The target is thioredoxin from Bacteroidales: MPVIHLSEKEFSEKVVNIETISSQWKYKGDKPALIDFFATWCGPCKALSPILEELAEEYKDRIYIYKIDVDKEEKLSEIFGIRTVPTLLFSPLKGDPYMTSGVIPKHELKKKIEEILLK

The starting nanobody, numbered sequentially rather than by an antibody scheme: QVQLQESGGGLVQPGGSLRLSCAASGFNIRFSLMSWVRQAPGKGLEVVSDIYMASDLTYYADSVRGRFTISRDNAKNTLYLQMNSLKPEDTAVYYCAKTRGRKHDASFAYRGPGTQVTVSS

A model of the two together, with the target as the first chain:
């Protein structure tokens, strides 16, 4: 499955119900997810995009990789407090999500995927 | 019902320290972006610091980086701001806030009544 852009509605359907998020993180997907909050004007986001496409192919049957345009999805940006882009959200099958921001090298991103999403 | 209550403000001399607390109820702070924002006299709101859900990821405004530390105690549902090396410029009402807008947008959905910090020279 390639990298998929999510709307607010699709996020609520595929990831978590945004109306209950402050009470609990109850992930809905059947595989763990990596979610990239980006903006089209963001140079570091453009540098990250091909890395995410490579990882989507490398992990295609094991994780989902989603992207969210922070300018188009204002409510999601508000809920997650996205102040800088890129910001990455890791949602394992079970347990709490993990967020980090900024560009990290591909090998460090794979390490976080293995440790947080696939362990 | 979301409620936030700040405490720990006061009068302190330059170079001094204060620790602010924010008691939260009606939601779980561990699943929320939490922020400290301040409003100096005659100024708009400034985001001082953020702490992201379920992570150690934090943000600090340039004016406070290295002097202030945000933290939370999830068991007590309480947010903290440790303020060291205080300067007269840090004089403001400090608010605990839940939910933040995009980068460069200081808007928020919920905040407490605030606590006054006064740093006198």
């Amino acid at each position: 499955m390639p990298v998929i852009h999510l709307s607010e509605k699709e996020f609520s359907e595929k990831v978590v119900n945004i109306e209950t998020i402050s009470s609990q993180w109850k992930y809905k997907g059947d595989k763990p997810a990596l979610i990239d909050f980006f903006a089209t004007w963001c140079g570091p986001c453009k540098a990250l995009s091909p890395i995410l496409e490579e990882l989507a192919e490398e992990y295609k049957d094991r994780i989902y990789i989603y992207k969210i345009d922070v300018d188009k999805e204002e409510k999601l940006s508000e809920i997650f407090g996205i102040r800088t882009v890129p910001t990455l959200l890791f949602s394992p099958l079970k347990g709490d999500p993990y967020m980090t921001s900024g560009v990290i090298p591909k090998h460090e991103l794979k390490k976080k995927i293995e440790e947080i999403l696939l362990k | 019902q979301v409620q936030l209550q700040e405490s720990g403000g006061g009068l302190v001399q330059p170079g001094g320290s204060l620790r602010l607390s924010c008691a939260a109820s009606g939601f779980n702070i561990r699943f929320s972006l939490m922020s400290w924002v301040r409003q100096a006299p005659g100024k708009g709101l400034e985001v001082v610091s953020d702490i992201y859900m379920a992570s150690d990821l934090t943000y600090y405004a340039d004016s406070v980086r290295g002097r202030f530390t945000i933290s939370r105690d999830n068991a007590k549902n309480t947010l903290y701001l440790q303020m060291n090396s205080l300067k007269p410029e840090d004089t403001a009402v400090y608010y605990c806030a839940k939910t933040r807008g995009r980068k460069h947008d200081a808007s928020f959905a919920y905040r407490g009544p605030g606590t006054q910090v006064t740093v006198s020279s």

All structures and changes in binding here were computed, and none was checked by experiment.

## Mutant 1: Phe31Leu

Phe31Leu changed CDR1 of a nanobody that had no reliable pose, and so no contacts to assign. In a word, the prediction was better, making this the incumbent, the design that further mutations built on. Leu31 rested against target Ser22 and Gln24, where a smaller hydrophobe may have fitted more easily.

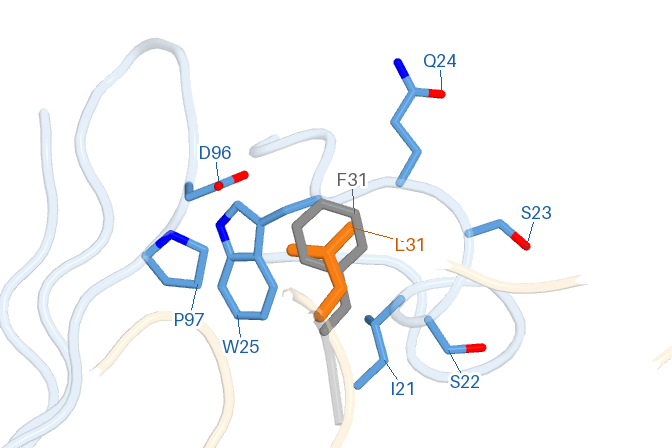
Phe31Leu, with the old side chain gray, the new one orange and target residues, including Ser22, Gln24 and Trp25, blue. The close-ups each come from a single predicted structure, whose polar contacts are dashed; a bond that most other predictions lack is treated as absent in the text.

## Mutant 2: Arg102Pro

Arg102Pro replaced a CDR3 arginine with no consistent partner. This mutant was predicted to bind more strongly and became the incumbent. The nanobody shifted, and Pro102 met target Trp41, Val70 and Arg83. A compact, uncharged ring probably suited that partly hydrophobic patch.

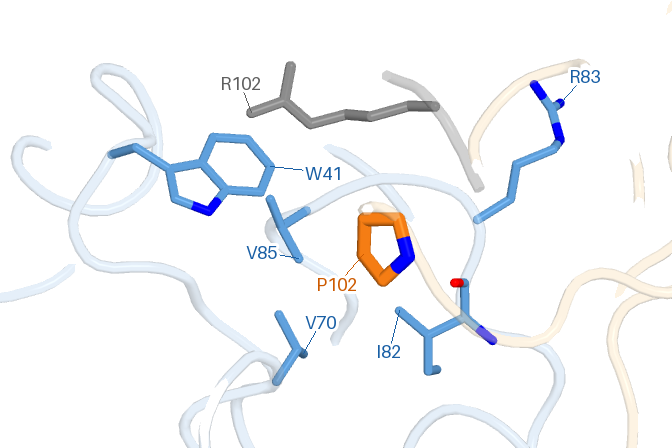
Arg102Pro near target Trp41, Val70 and Arg83, with the old binder overlaid on the new pose.

## Mutant 3: Tyr52Ile/Ala54Leu/Leu57Glu

In CDR2, Tyr52 had touched target Met99 and Ser101, Ala54 target Tyr98, and Leu57 target Thr100. The triple mutant was computed to bind more loosely and was dropped. In a shifted pose, Ile52 met target Gly81, Leu54 reached target Trp25 and Pro97, and Glu57 hydrogen-bonded to target Ser101. No single mutation could be blamed.

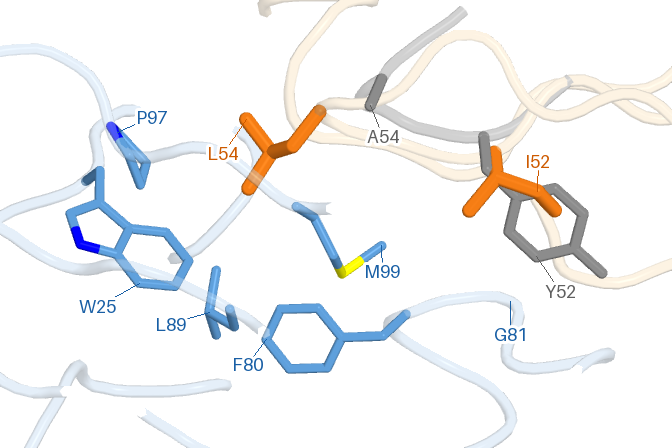
Ala54Leu and Tyr52Ile near target Trp25, Gly81 and Pro97, with the old binder overlaid on the new pose.

## Mutant 4: Arg30Ser/Tyr52Met/Thr99Pro

Arg30 had formed a salt bridge with target Asp96, Tyr52 lay on target Met99 and Ser101, and CDR3's Thr99 on target Gly81 and Arg83. After these mutations, the modelled complex was far less stable. The pose moved, Met52 contacted target Gly81, Ile82 and Met99, and Pro99 had no lasting partner. Ser30 only grazed target Asp96, so the lost charge pair plausibly contributed.

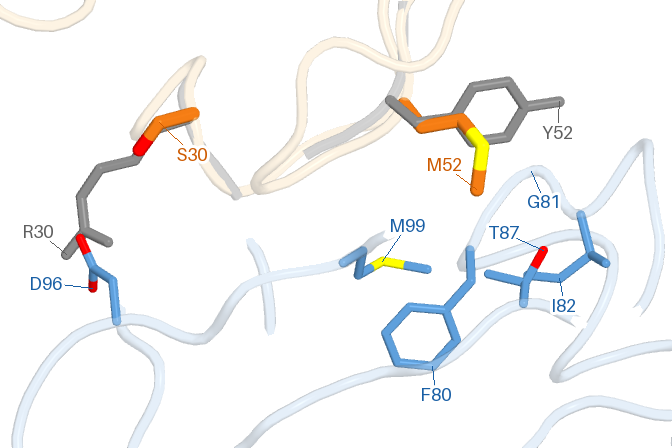
Tyr52Met and Arg30Ser near target Ile82, Asp96 and Met99, with the old binder overlaid on the new pose.

## Mutant 5: Thr99Pro

Thr99Pro came alone this time, at the contact with target Gly81 and Arg83. It was predicted to be detrimental relative to the incumbent. Proline kept both partners, although binder Pro102 left target Arg83. The contacts offered no firm explanation.

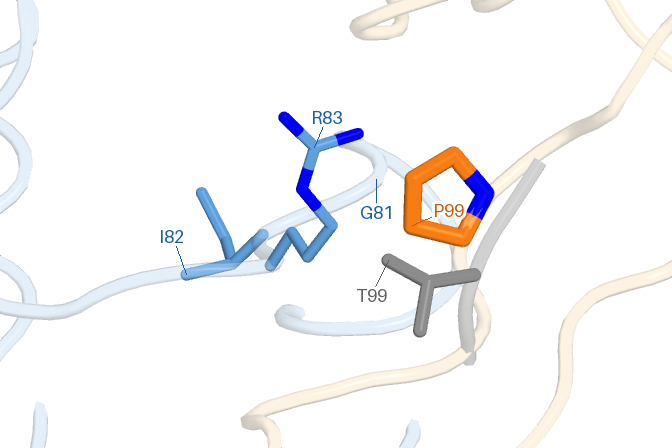
Thr99Pro beside target Gly81, Ile82 and Arg83.

## Mutant 6: Ser35Trp/Tyr52Asn/Lys98Asp

Ser35 had skimmed target Arg83, Tyr52 covered target Met99 and Ser101, and Lys98 hydrogen-bonded to the target backbone at Glu78 and Ile79. Predicted binding was far lower, with no credible pose. Aspartate cannot donate lysine's hydrogen bonds and might repel target Glu78, though the other mutations could also have been responsible.

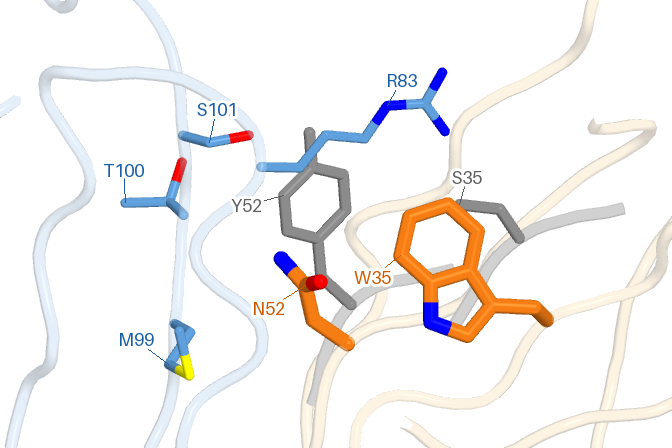
Tyr52Asn and Ser35Trp with target Arg83, Met99 and Ser101.

## Mutant 7: Leu57Glu

Leu57Glu put a charge where leucine had leaned on target Thr100. The one-word prediction was worse. Glu57 hydrogen-bonded to target Thr100 and Ser101, while binder Pro102 lost target Arg83. The new bonds may not have repaid the cost of stripping water from a carboxylate in this setting.

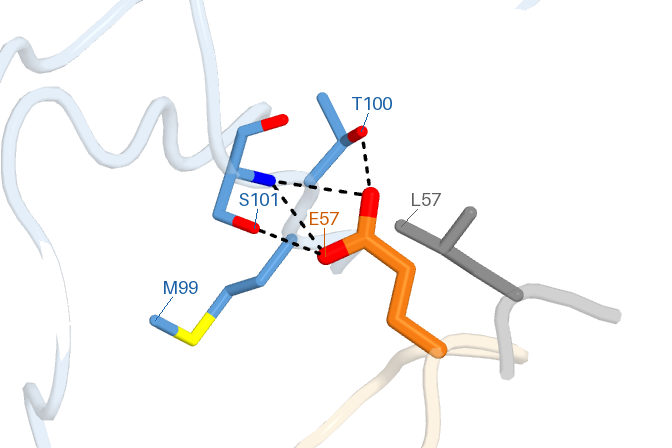
Leu57Glu beside target Met99, Thr100 and Ser101.

## Mutant 8: Asn28Pro/Leu57Glu/Thr99Pro

CDR1's Asn28 had only brushed target Ser22, while Leu57 touched target Thr100 and Thr99 target Gly81 and Arg83. The combination was predicted to bind more strongly and became the incumbent.

Pro28 settled against target Ser22, Glu57 hydrogen-bonded to target Tyr98, and Pro99 kept threonine's partners. Binder Gly101 gained a backbone hydrogen bond with target Ile82, and Tyr52 a hydrogen bond to target Ser101. Two of these mutations had lost individually, so context mattered. The prolines may have shaped the loops favorably, but Asn28Pro was never tested alone.

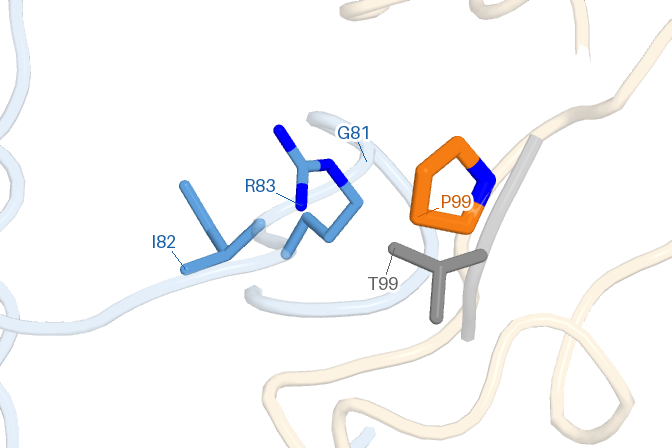
Thr99Pro, one of the three mutations, beside target Gly81, Ile82 and Arg83.

## Mutant 9: Leu33Gly

Leu33 in CDR1 had touched target Gly81 and shared a backbone hydrogen bond with target Phe80. The glycine mutant was computed to be tighter and was kept. The backbone bond survived and binder Asp50 gained contact with target Arg83, though Tyr52 lost its bond to target Ser101. Removing the side chain perhaps allowed a closer approach.

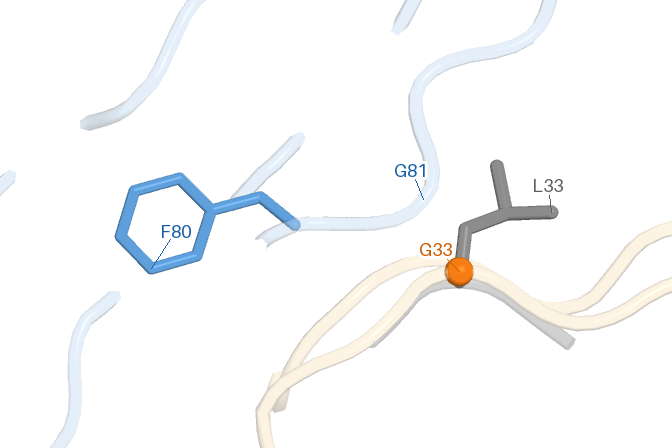
Leu33Gly beside target Phe80 and Gly81.

## Mutant 10: Ala54Leu

Ala54Leu enlarged a residue that now sat on target Pro97. Afterward, the modelled complex was less stable. Leu54 touched target Asp96 as well, and binder Leu31 traded target Ser23 for Ser22. Hydrophobic bulk beside a charged group may have been a poor match.

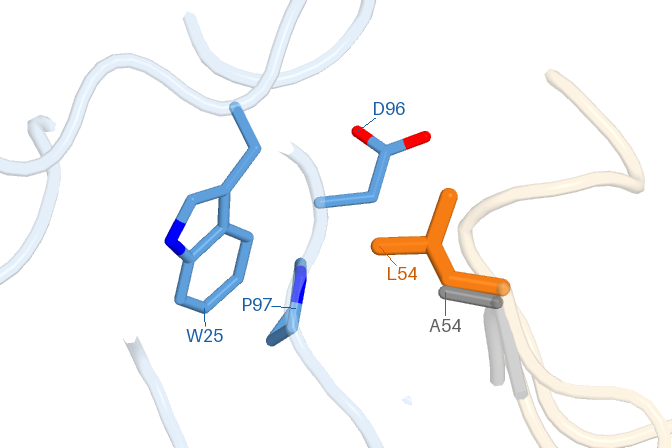
Ala54Leu near target Trp25, Asp96 and Pro97.

## Mutant 11: Met53Asp/Glu57Met/Gly101Tyr

Met53 had nestled among target Trp25, Phe80, Leu89 and Met99, Glu57 bonded to target Tyr98, and Gly101 paired with the backbone of target Ile82. The set was predicted to be highly detrimental and left no reliable pose. Charge in a hydrophobic pocket and crowding at the glycine were both plausible causes.

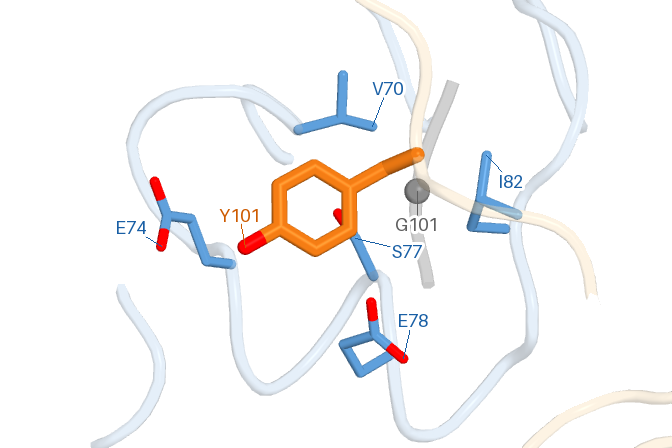
Gly101Tyr with target Val70, Glu74, Ser77 and Ile82.

## Mutant 12: Leu31Asn/Tyr52Ile/Ala54Met

Leu31 had contacted target Ile21 and Ser23, Tyr52 the target strand from Met99 to Ser101, and Ala54 target Pro97. Expected binding was much lower than the incumbent's. Asn31 bonded to the backbone of target Ser22, Ile52 kept only target Met99, and Met54 spread over target Trp25, Asp96 and Pro97. Polarity at 31 or bulk at 54 could have hurt.

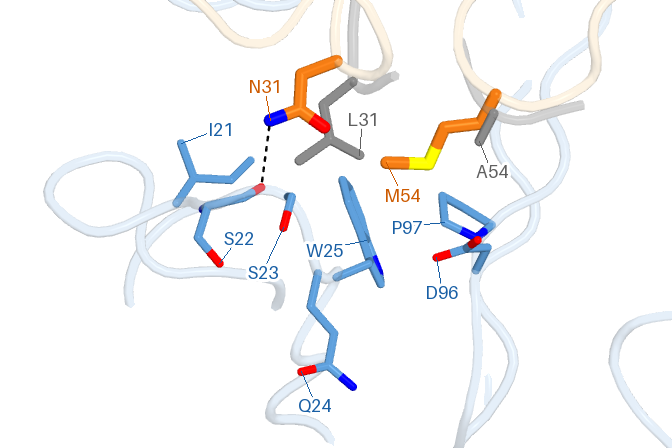
Leu31Asn and Ala54Met near target Ser22, Trp25 and Pro97.

## Mutant 13: Ser55Tyr

Ser55 had touched target Tyr98 and hydrogen-bonded to the backbone of target Met99. Put briefly, tyrosine was predicted to be worse. Its ring reached target Tyr98 and Ile116, but the bond disappeared, and binder Met53 and Ala54 lost target Trp25 and Pro97, respectively. Serine's short hydroxyl probably fitted the strand better.

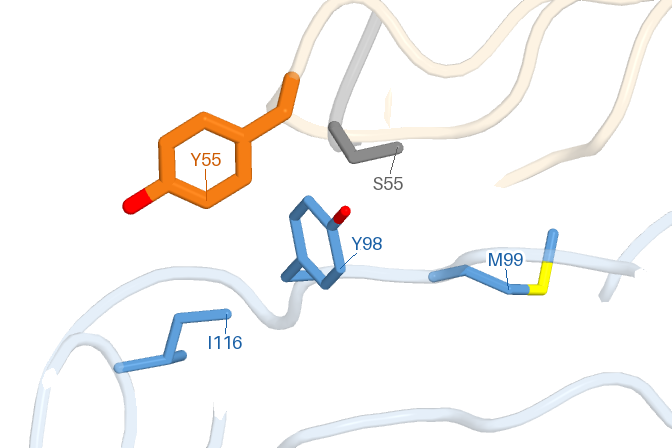
Ser55Tyr near target Tyr98, Met99 and Ile116.

## Mutant 14: Tyr52Ile/Met53Ala/Asp105Pro

Tyr52 had lain along target Met99 to Ser101, Met53 occupied the hydrophobic pocket, and CDR3's Asp105 had no regular partner. This mutant was predicted to bind more strongly and took over as incumbent.

Ile52 and Ala53 both touched target Met99, whose backbone now hydrogen-bonded with that of binder Ala54. Leu31 gained target Trp25 and Pro97, while Pro105 made no lasting contact. Smaller side chains may have let CDR2 settle against the strand, though no mutation's share was isolated.

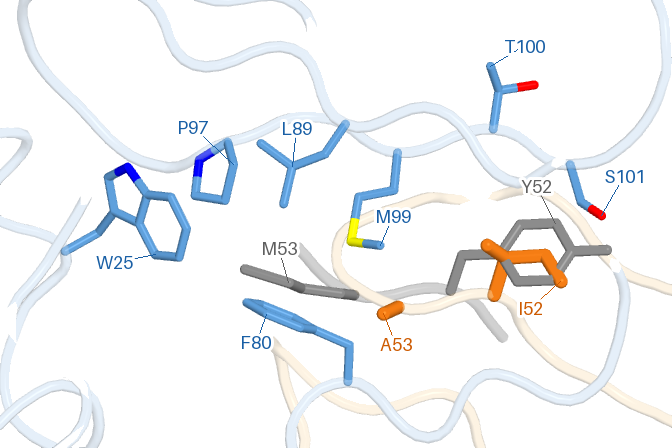
Met53Ala and Tyr52Ile near target Trp25, Phe80, Met99 and Ser101.

## Mutant 15: Leu31Phe/Ala53Gly/Pro102Tyr

Leu31 had touched target Ile21, Trp25 and Pro97, Ala53 target Met99, and Pro102 target Trp41, Val70 and Ile82. The mutant was computed to be looser than the incumbent. Both aromatics made broader contact, and Tyr102 took over Gly101's backbone bond to target Ile82. However, Gly53 scarcely reached target Met99, and Ala54 lost its bond there, which may have outweighed the added packing.

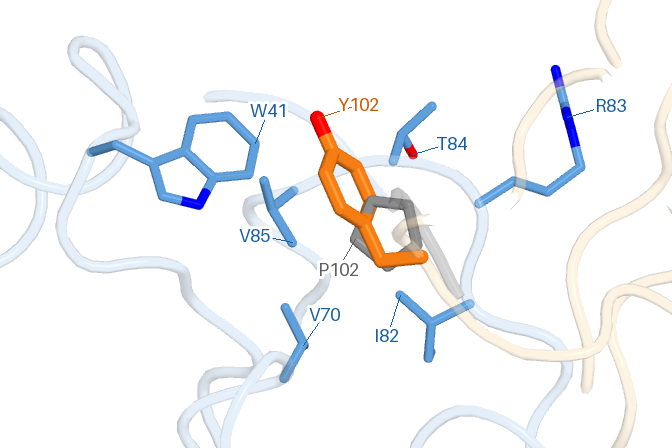
Pro102Tyr near target Trp41, Val70, Ile82 and Val85.

## Mutant 16: Ser32Asn

Ser32 in CDR1 had made only glancing contact with target Ile79, Phe80 and Gly81. Following Ser32Asn, the modelled complex was far less stable. Asn32 bonded to the backbone of target Ile79, but binder Lys98 lost its own bond there and Leu31 left target Ile21. There was apparently little room for a larger residue.

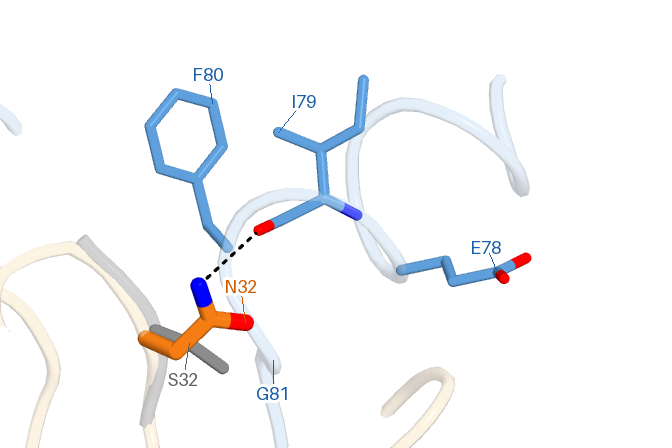
Ser32Asn beside target Glu78, Ile79, Phe80 and Gly81.

## Mutant 17: Leu31Ile/Ser55Thr/Gly101Leu

Leu31 had rested on target Ile21, Trp25 and Pro97, while Ser55 and Gly101 bonded to the target backbone at Met99 and Ile82, respectively. Predicted binding fell sharply, and no dependable pose remained. Losing the glycine was one suspect, as in mutant 11, but branching near the backbone at 31 or 55 could also have mattered.

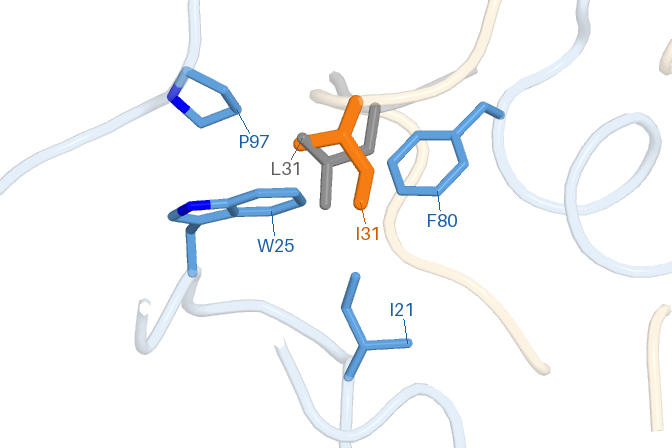
Leu31Ile with target Ile21, Trp25, Phe80 and Pro97.

## What the predictions favored

Mutant 14 was the best design, with a confidently modelled interface and far better predicted binding than the start. It carried Asn28Pro/Phe31Leu/Leu33Gly/Tyr52Ile/Met53Ala/Leu57Glu/Thr99Pro/Arg102Pro/Asp105Pro.

Its sequence: QVQLQESGGGLVQPGGSLRLSCAASGFPIRLSGMSWVRQAPGKGLEVVSDIIAASDETYYADSVRGRFTISRDNAKNTLYLQMNSLKPEDTAVYYCAKPRGPKHPASFAYRGPGTQVTVSS

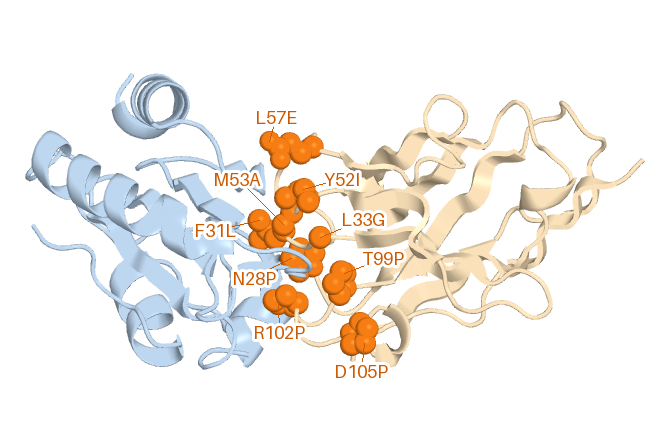
The final complex, with the target pale blue, the binder pale orange and side chains that differ from the start as orange spheres.

The predictions favored small residues that could hydrogen-bond to the target's backbone: Gly33 at target Phe80, Ala54 and Ser55 at target Met99, and Gly101 at target Ile82. Compact nonpolar side chains supplied the packing, with Leu31 on target Ile21, Trp25 and Pro97, Ile52 and Ala53 on target Met99, and Pro102 on target Trp41 and Val70. Arg30 and Asp50 formed salt bridges with target Asp96 and Arg83, respectively, while Lys98 and Tyr110 hydrogen-bonded to target Glu78.

The clearest thing to avoid was extra bulk at binder positions 32, 54 and 55. Replacing Arg30, Lys98 or Gly101 also looked risky, though each was changed only alongside other residues. Glu57 and Pro99 were disfavored singly and earned their places only together with Pro28.